User: The target is a bacterial DUF6917 domain-containing protein: MIQTVKRTVKRKVDGAFVALLFHKQQERGMRLIEFETRCVQAGEIHEIVTTTHHEAEKGDRIDRVGFLGFAEMKCGGVIGRGDAVMIQNQVIGHVLGFDDCHFPNHYNILISTQETMMADDLELEVEMLISFGAGN

The starting antibody Fv is: VH: EVQLVQSGAEVKKPGSSVKVSCKASGGIFSDYNLSWVRQAPGQGLEWMGGIWLNSGTTNYAQKFQGRVTITADESTSTAYMELSSLRSEDTAVYYCARQSVTYPEPPIWGQGTLVTVSS VL: NFMLTQPHSVSESPGKTVTISCTRSSGKIVPPVLYWYQQRPGSAPTTVIYRATNRSSGVPDRFSGSIDSSSNSASLTISGLKTEDEADYYCQSVSVKTTTTVFGGGTKLTVL

Backbone model:
């Protein structure tokens, strides 16, 4: 069976990890905020979180998570649900949405993945690049 | 739909070089990583290196560093692998393989190019 | 870098189920960078599973892929074996850190 891939046209948003995280949680209690997009500016630092939730809707509880770390945005742009998330030019998952439980400090960018992952699962290093591009 | 078509078989002498081509028919060339993989007779698959077609960035397996050069020509949708200082051990089928960097799709493989190194 | 270890050969009767393992020596085996290829004699490889669990178009649903994090391994499972499944099978992964690609040594599947 062939699936039609949806395309979004936008600038790729680049970032770099500035701090790494090494934990997972099964009952975290994050919630997807109403908005499926976030405009970002260069210099903003946001948390990168993986989840096995795939079809969550806005307001849904997100419990199964793995934490990758904090990434500094290297350019301005728009990050949105469905974006391909790449580390070292490898797609690791797609943006599910955002959680703002730590506002005004930062947002959590939630990435839908087949398994929760933390930094050492991908052998991440500080200054390793991450990007958010049009996906699917 | 998309095919990778490789250049024909080659017979080479030790010490010479070979350049194998891989032409993509269809799709946006720059959205992909293209790898070269070889297989000696009766042996497994061995990765030689690859190129990210959007940036021209290359990465080579340590075993081939200094002997292999991977290039691409976007205007003709063609990638190339050149292997120098050929030895009899380089006799193999050489494959190209293509993988999207942004879309969840399976890699596709070229038909293979037999390179025979003999005196 | 790391190695991917596969059994050299496996065999099973038609209609039965076989599982081919792929164990990563260092660093975690993760779904985004894990692939399975089938190679019939005299032919180029074809992709049967991509991103650990996704079947390529045209691959029968009796082929499935999985990951076992506790053993740091992936598995290709073929149920309802047919003689046409007789082939060499390779797993492949990538070090995200170094962007290097590694193939397993391959597994020869014989259907008796």
């Amino acid at each position: 069976m062939i699936q039609t891939v949806k395309r979004t046209v936008k600038r790729k948003v680049d970032g770099a990890f500035v701090a790494l995280l090494f934990h997972k949680q099964q009952e975290r209690g994050m919630r997807l905020i109403e908005f499926e997009t976030r405009c970002v500016q260069a210099g903003e630092i946001h948390e990168i979180v993986t989840t096995t939730h795939h079809e969550a809707e806005k307001g849904d509880r997100i419990d199964r998570v793995g934490f990758l770390g904090f990434a500094e945005m290297k350019c301005g742009g728009v990050i949105g649900r469905g974006d391909a998330v790449m580390i070292q030019n490898q797609v690791i998952g797609h943006v599910l949405g955002f959680d703002d439980c730590h506002f005004p400090n930062h947002y959590n960018i939630l990435i839908s993945t087949q398994e929760t992952m933390m930094a050492d699962d991908l052998e991440l290093e500080v200054e390793m690049l991450i990007s958010f591009g049009a996906g699917n | 739909e998309v095919q990778l078509v490789q250049s024909g078989a080659e017979v080479k002498k030790p010490g010479s070089s070979v350049k194998v081509s891989c032409k993509a028919s269809g799709g946006i060339f720059s959205d992909y990583n293209l790898s070269w993989v070889r297989q000696a007779p009766g042996q497994g698959l061995e990765w030689m290196g690859g190129i990210w077609l959007n940036s021209g960035t290359t990465n080579y397996a340590q075993k081939f560093q200094g002997r292999v050069t991977i290039t691409a020509d976007e205007s003709t949708s063609t990638a190339y692998m050149e292997l120098s200082s050929l030895r009899s051990e380089d006799t193999a089928v050489y494959y190209c393989a293509r993988q999207s960097v942004t879309y969840p799709e399976p890699p596709i493989w070229g038909q293979g190019t037999l390179v025979t190194v003999s005196s | 870098n790391f190695m991917l270890t596969q059994p050299h050969s496996v065999s099973e009767s038609p209609g039965k189920t076989v599982t081919i393992s792929c164990t990563r020596s260092s660093g975690k085996i993760v779904p985004p960078v894990l692939y399975w290829y089938q190679q019939r004699p005299g032919s180029a490889p074809t992709t049967v599973i991509y991103r650990a669990t996704n079947r390529s178009s045209g691959v029968p649903d009796r082929f499935s892929g999985s990951i076992d994090s506790s053993s740091n391994s992936a598995s290709l499972t073929i149920s309802g074996l047919k003689t046409e499944d007789e082939a060499d099978y390779y797993c492949q992964s990538v070090s995200v850190k170094t962007t290097t690609t590694v193939f397993g040594g391959g597994t020869k599947l014989t259907v008796l």

Model: All structures and binding outcomes here come from computation, not measurement.

User: Numbering each chain sequentially, what does light p.Gly27Pro do?

Model: Light Gly27, in CDR-L1, only grazes target Glu123. The mutant ranks lower than the start, which stays in place. No reliable pose emerges, so contacts cannot explain the result, though proline may restrict a loop that needs glycine's flexibility.

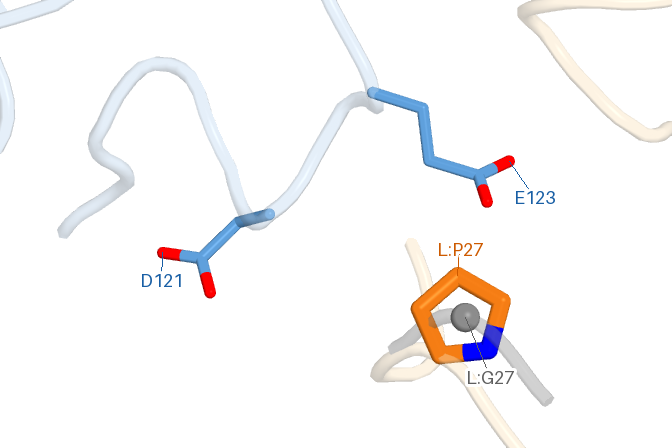
Light p.Gly27Pro beside target Asp121 and Glu123, with the old residue gray, the new one orange and the target's residues blue. Each close-up shows one of several predicted models, with close polar atoms joined by dashes; the text goes by what most predictions agree on, which may be fewer bonds.

User: What about heavy p.Tyr103Lys?

Model: Heavy Tyr103, in CDR-H3, rests against target Gly135 and Asn136. Predicted affinity is essentially unchanged, and the start remains the best design so far. Lysine scarcely reaches Asn136, and light Arg51 loses its hydrogen bonds to target Val91 and Gln114. The aromatic ring seems dispensable, but why those losses cost so little is unclear.

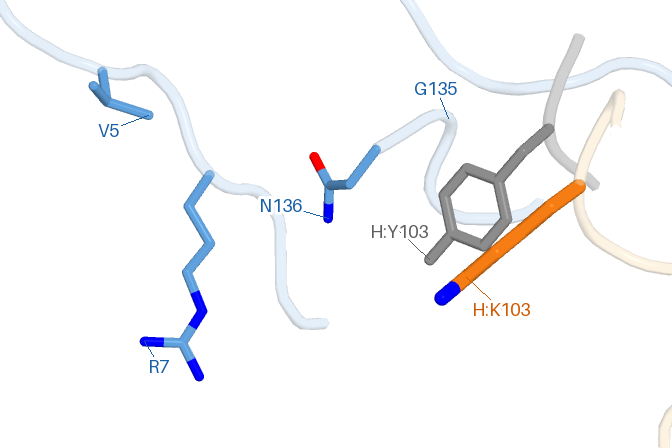
Heavy p.Tyr103Lys with target Gly135 and Asn136.

User: And heavy p.Tyr103Gln?

Model: This replaces the same tyrosine lying against target Gly135 and Asn136. The mutant is predicted to bind better and becomes the best design so far. Glutamine keeps contact with Asn136 and hydrogen-bonds to its backbone, suggesting that a neutral amide suits this polar end of the target.

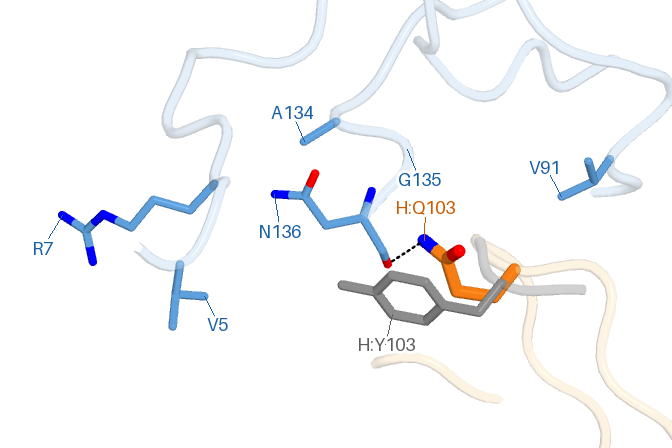
Heavy p.Tyr103Gln with target Ala134, Gly135 and Asn136.

User: How does heavy p.Trp52Glu fare?

Model: Heavy Trp52, in CDR-H2, leans on target Asn89. The mutant ranks about level with the best design so far and is not kept. Glutamate touches and hydrogen-bonds to Asn89, heavy Asn33 gains bonds to that residue, and heavy Val101 meets target Met86. However, light Lys97 loses its backbone bond to target Gln88, so gains and losses may cancel.

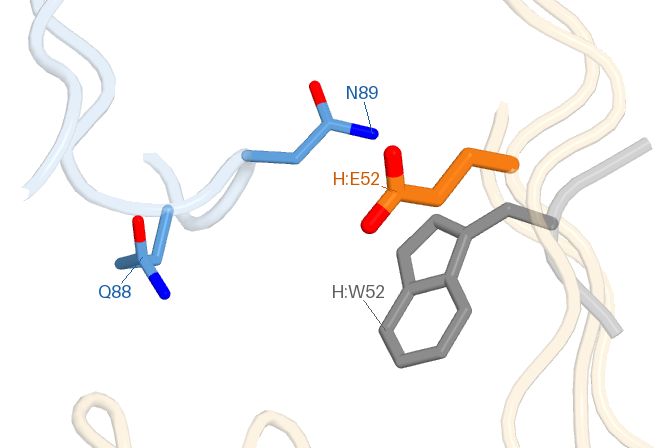
Heavy p.Trp52Glu with target Gln88 and Asn89.

User: What happens with light p.Val96Gln?

Model: Light Val96, in CDR-L3, sits against target Ile87 and Gln88. Predicted affinity is far lower, so valine stays. There is no dependable pose to inspect, but a polar amide may be poorly accommodated in this partly hydrophobic spot.

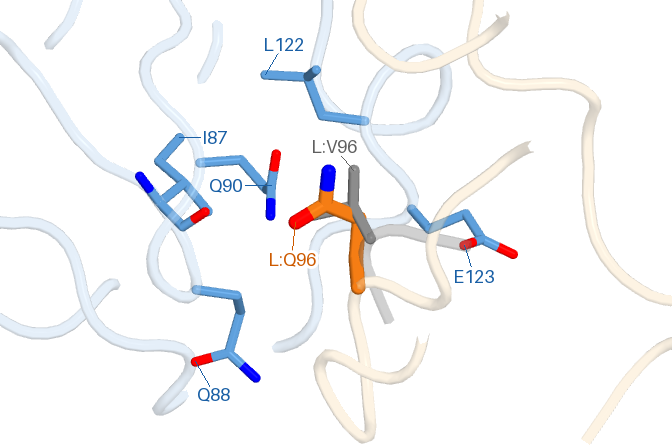
Light p.Val96Gln with target Ile87, Gln88, Gln90 and Leu122.

User: And light p.Pro31Arg?

Model: Light Pro31, in CDR-L1, contacts target Gln114 and Glu115. This mutant ranks far worse and is set aside. Its placement on the target is uncertain; plausibly, long, flexible arginine cannot reproduce proline's compact fit or the loop shape it supports.

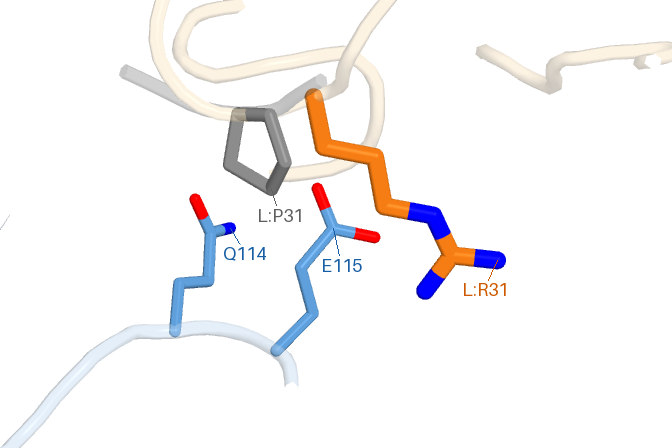
Light p.Pro31Arg with target Gln114 and Glu115.

User: What does light p.Val96Leu do?

Model: It replaces the valine touching target Ile87 and Gln88. Predicted affinity is far higher, and leucine joins heavy Gln103 in the best design so far. Leucine reaches target Gln90 and Leu122, and its backbone hydrogen-bonds to Gln88 as light Lys97 gives up its own such bond. Given the glutamine result, the site probably rewards extra reach when the side chain is nonpolar.

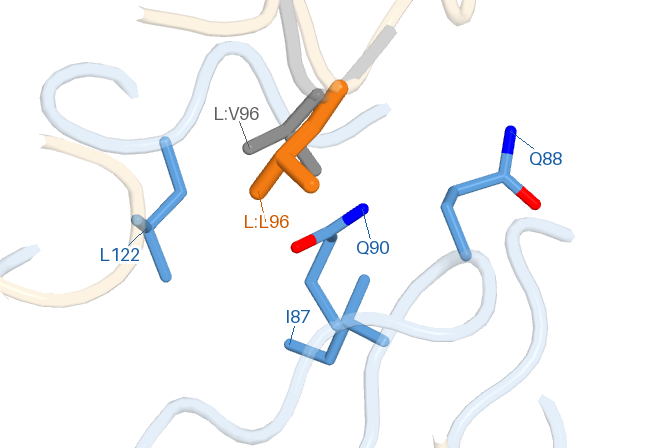
Light p.Val96Leu with target Ile87, Gln88, Gln90 and Leu122.

User: How about light p.Arg51His?

Model: Light Arg51, in CDR-L2, hydrogen-bonds to the backbone of target Val91 and, through its own backbone, to target Gln114. The replacement is computed to be unfavorable, so arginine stays. Histidine keeps the Gln114 bond but loses the one to Val91, probably because it is too short.

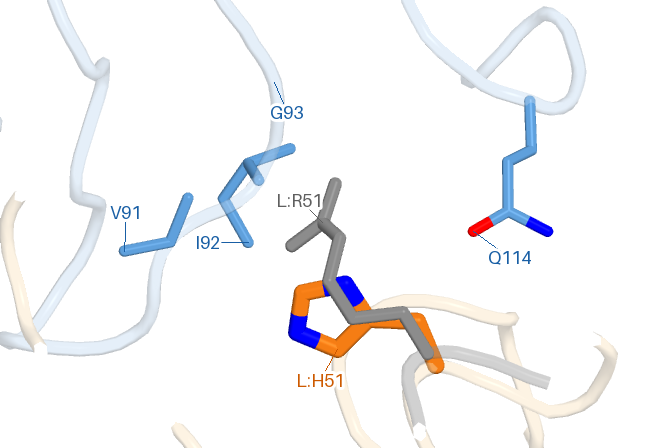
Light p.Arg51His with target Val91, Ile92, Gly93 and Gln114.

User: What comes of heavy p.Gln99Arg?

Model: Heavy Gln99, in CDR-H3, hydrogen-bonds to target Gln90. The mutant is predicted to bind worse and is dropped. Arginine also bonds to Gln90, so the contacts leave the decline unexplained. Its added bulk or charge may be costly here.

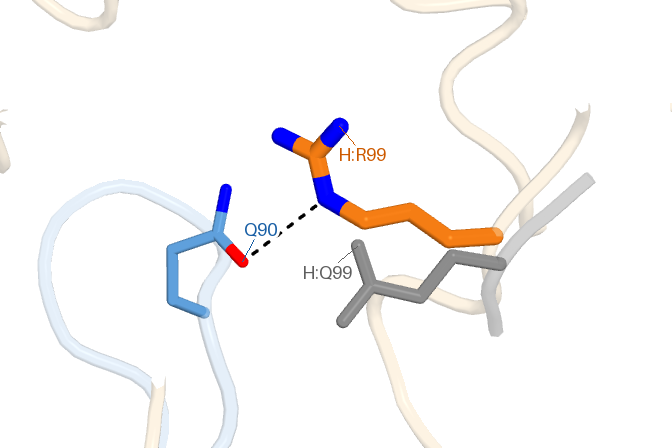
Heavy p.Gln99Arg with target Gln90.

User: What if heavy p.Trp52Glu and p.Gln103Lys are combined with light p.Val94Asn and p.Thr99Arg?

Model: Beforehand, heavy Trp52 lies against target Gln88 and Asn89, and heavy Gln103 against target Asn136. In CDR-L3, light Val94 and Thr99 only brush target Gln90 and Gln88, respectively. The combination ranks higher, and all four replacements carry forward.

Light Asn94 now fits against Gln90 and light Arg99 against Gln88, each hydrogen-bonding to its partner. Heavy Glu52 touches Asn89, while heavy Lys103 sits near the like charge of target Lys6. Light Leu96 gains contact with target Ile87 and Gln88, and light Val33 eases away from Gln90. The new CDR-L3 bonds may explain the gain, but no replacement can be credited individually.

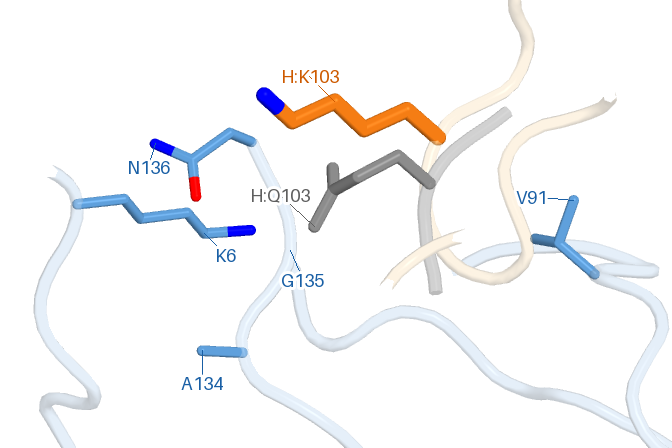
Heavy p.Gln103Lys with target Lys6, Gly135 and Asn136.

User: What about heavy p.Asp31Ile and p.Asn54His with light p.Gly27Tyr and p.Val33Ile?

Model: Heavy Asp31, in CDR-H1, has no lasting target contact, while heavy Asn54, in CDR-H2, hydrogen-bonds to target Asn89. Light Gly27 and Val33 skim target Glu123 and Gln90, respectively. This mutant ranks lower than the best design so far and is not kept.

Light Tyr27 lies against target Asp120, Asp121 and Glu123, and light Ile33 against Gln90. Heavy Ile31 still finds no steady partner, and heavy His54 hardly reaches Asn89. Also gone are heavy Asn33's bond to the Asn89 backbone, heavy Pro104's contact with target His94, and light Lys28's salt bridge to Asp121. These losses may outweigh the added packing, though the replacements' effects cannot be separated.

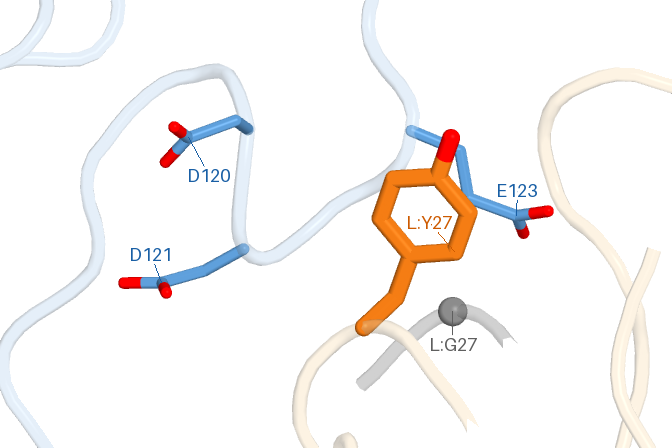
Light p.Gly27Tyr with target Asp120, Asp121 and Glu123.

User: And light p.Gly27Leu alone?

Model: The glycine makes only glancing contact with target Glu123. Predicted affinity is lower, so glycine is retained. Leucine settles against Glu123, and light Ser95 and the light Leu96 backbone gain hydrogen bonds to it, but Leu96 loses contact with target Ile87. Together with the proline result, this suggests that glycine's small size or flexibility helps the nearby loops sit well.

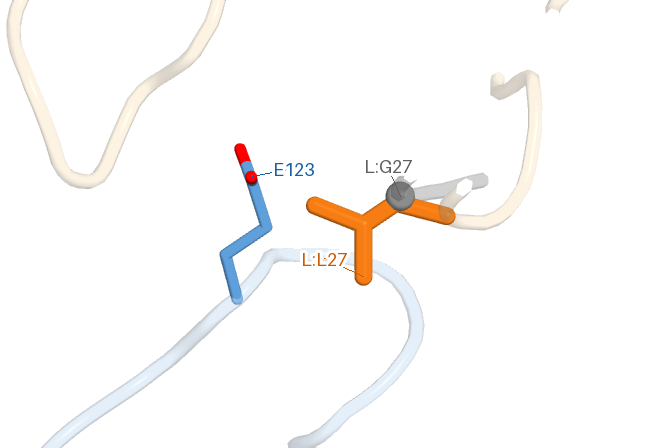
Light p.Gly27Leu with target Glu123.

User: How does heavy p.Val101Ala fare with light p.Gly27His, p.Lys28Tyr and p.Leu96Val?

Model: Heavy Val101 touches target Asn89, and light Gly27 grazes target Glu123. Light Lys28 forms a salt bridge with target Asp121, though near target Lys24. Light Leu96 nestles among target Ile87, Gln88, Gln90 and Leu122, with a backbone bond to Gln88. The set is computed to be strongly unfavorable and is discarded. No trustworthy pose results. Reversing the favorable leucine replacement probably contributes, and removing the salt bridge may too.

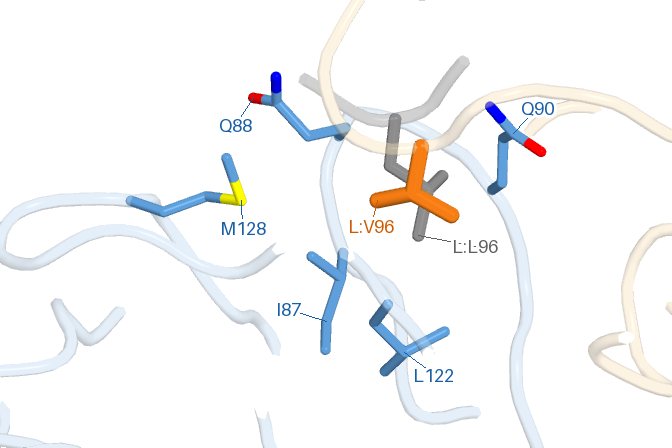
Light p.Leu96Val with target Ile87, Gln88, Gln90 and Leu122.

User: And heavy p.Asn33Trp with light p.Gly27Tyr, p.Asn94Trp and p.Arg99His?

Model: Heavy Asn33, in CDR-H1, hydrogen-bonds to the side chain and backbone of target Asn89. Light Gly27 brushes target Glu123, while light Asn94 and Arg99 bond to target Gln90 and Gln88, respectively. The mutant is predicted to bind far worse and is not kept. Its pose is too uncertain to interpret, but bulky rings may crowd this polar network, with no single replacement identifiable as the cause.

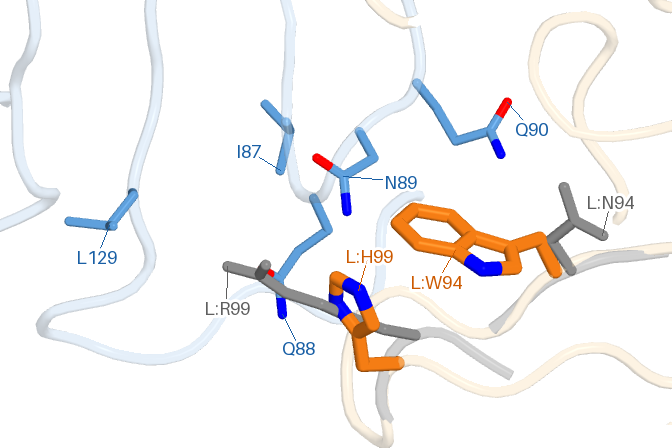
Light p.Asn94Trp and p.Arg99His with target Gln88, Asn89 and Gln90.

User: Which design ranks best overall?

Model: It carries heavy p.Trp52Glu and p.Tyr103Lys with light p.Val94Asn, p.Val96Leu and p.Thr99Arg. It ranks far better than the start, and its interface is predicted with confidence.

Its sequence is: VH: EVQLVQSGAEVKKPGSSVKVSCKASGGIFSDYNLSWVRQAPGQGLEWMGGIELNSGTTNYAQKFQGRVTITADESTSTAYMELSSLRSEDTAVYYCARQSVTKPEPPIWGQGTLVTVSS VL: NFMLTQPHSVSESPGKTVTISCTRSSGKIVPPVLYWYQQRPGSAPTTVIYRATNRSSGVPDRFSGSIDSSSNSASLTISGLKTEDEADYYCQSNSLKTRTTVFGGGTKLTVL

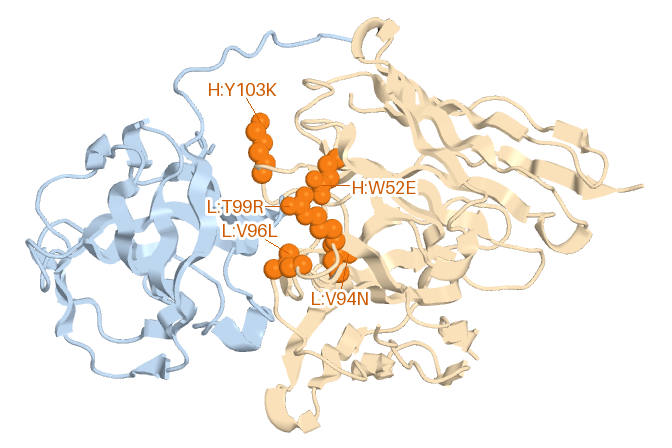
The whole final complex, with the target pale blue, the binder pale orange and side chains that differ from the start as orange spheres.

User: What does this target want from a binder?

Model: The predictions favor leucine at light 96, against target Ile87 and Leu122, surrounded by hydrogen-bonding partners for the target's amides: light Arg99 for Gln88, heavy Asn33 and Asn54 for Asn89, and light Asn94 for Gln90. Support for those polar partners comes only from contacts and combined replacements.

They also favor glycine at light 27, proline at light 31, and arginine at light 51 to reach the target's Val91 backbone. Light Arg24, Lys28 and Lys97 supply positive charges opposite target Glu123, Asp121 and Glu125, respectively. Heavy 52 and 103 appear more tolerant. The predictions argue against glutamine at light 96, arginine at light 31 or heavy 99, and, more tentatively, bulky rings in the polar network around target Gln88 to Gln90.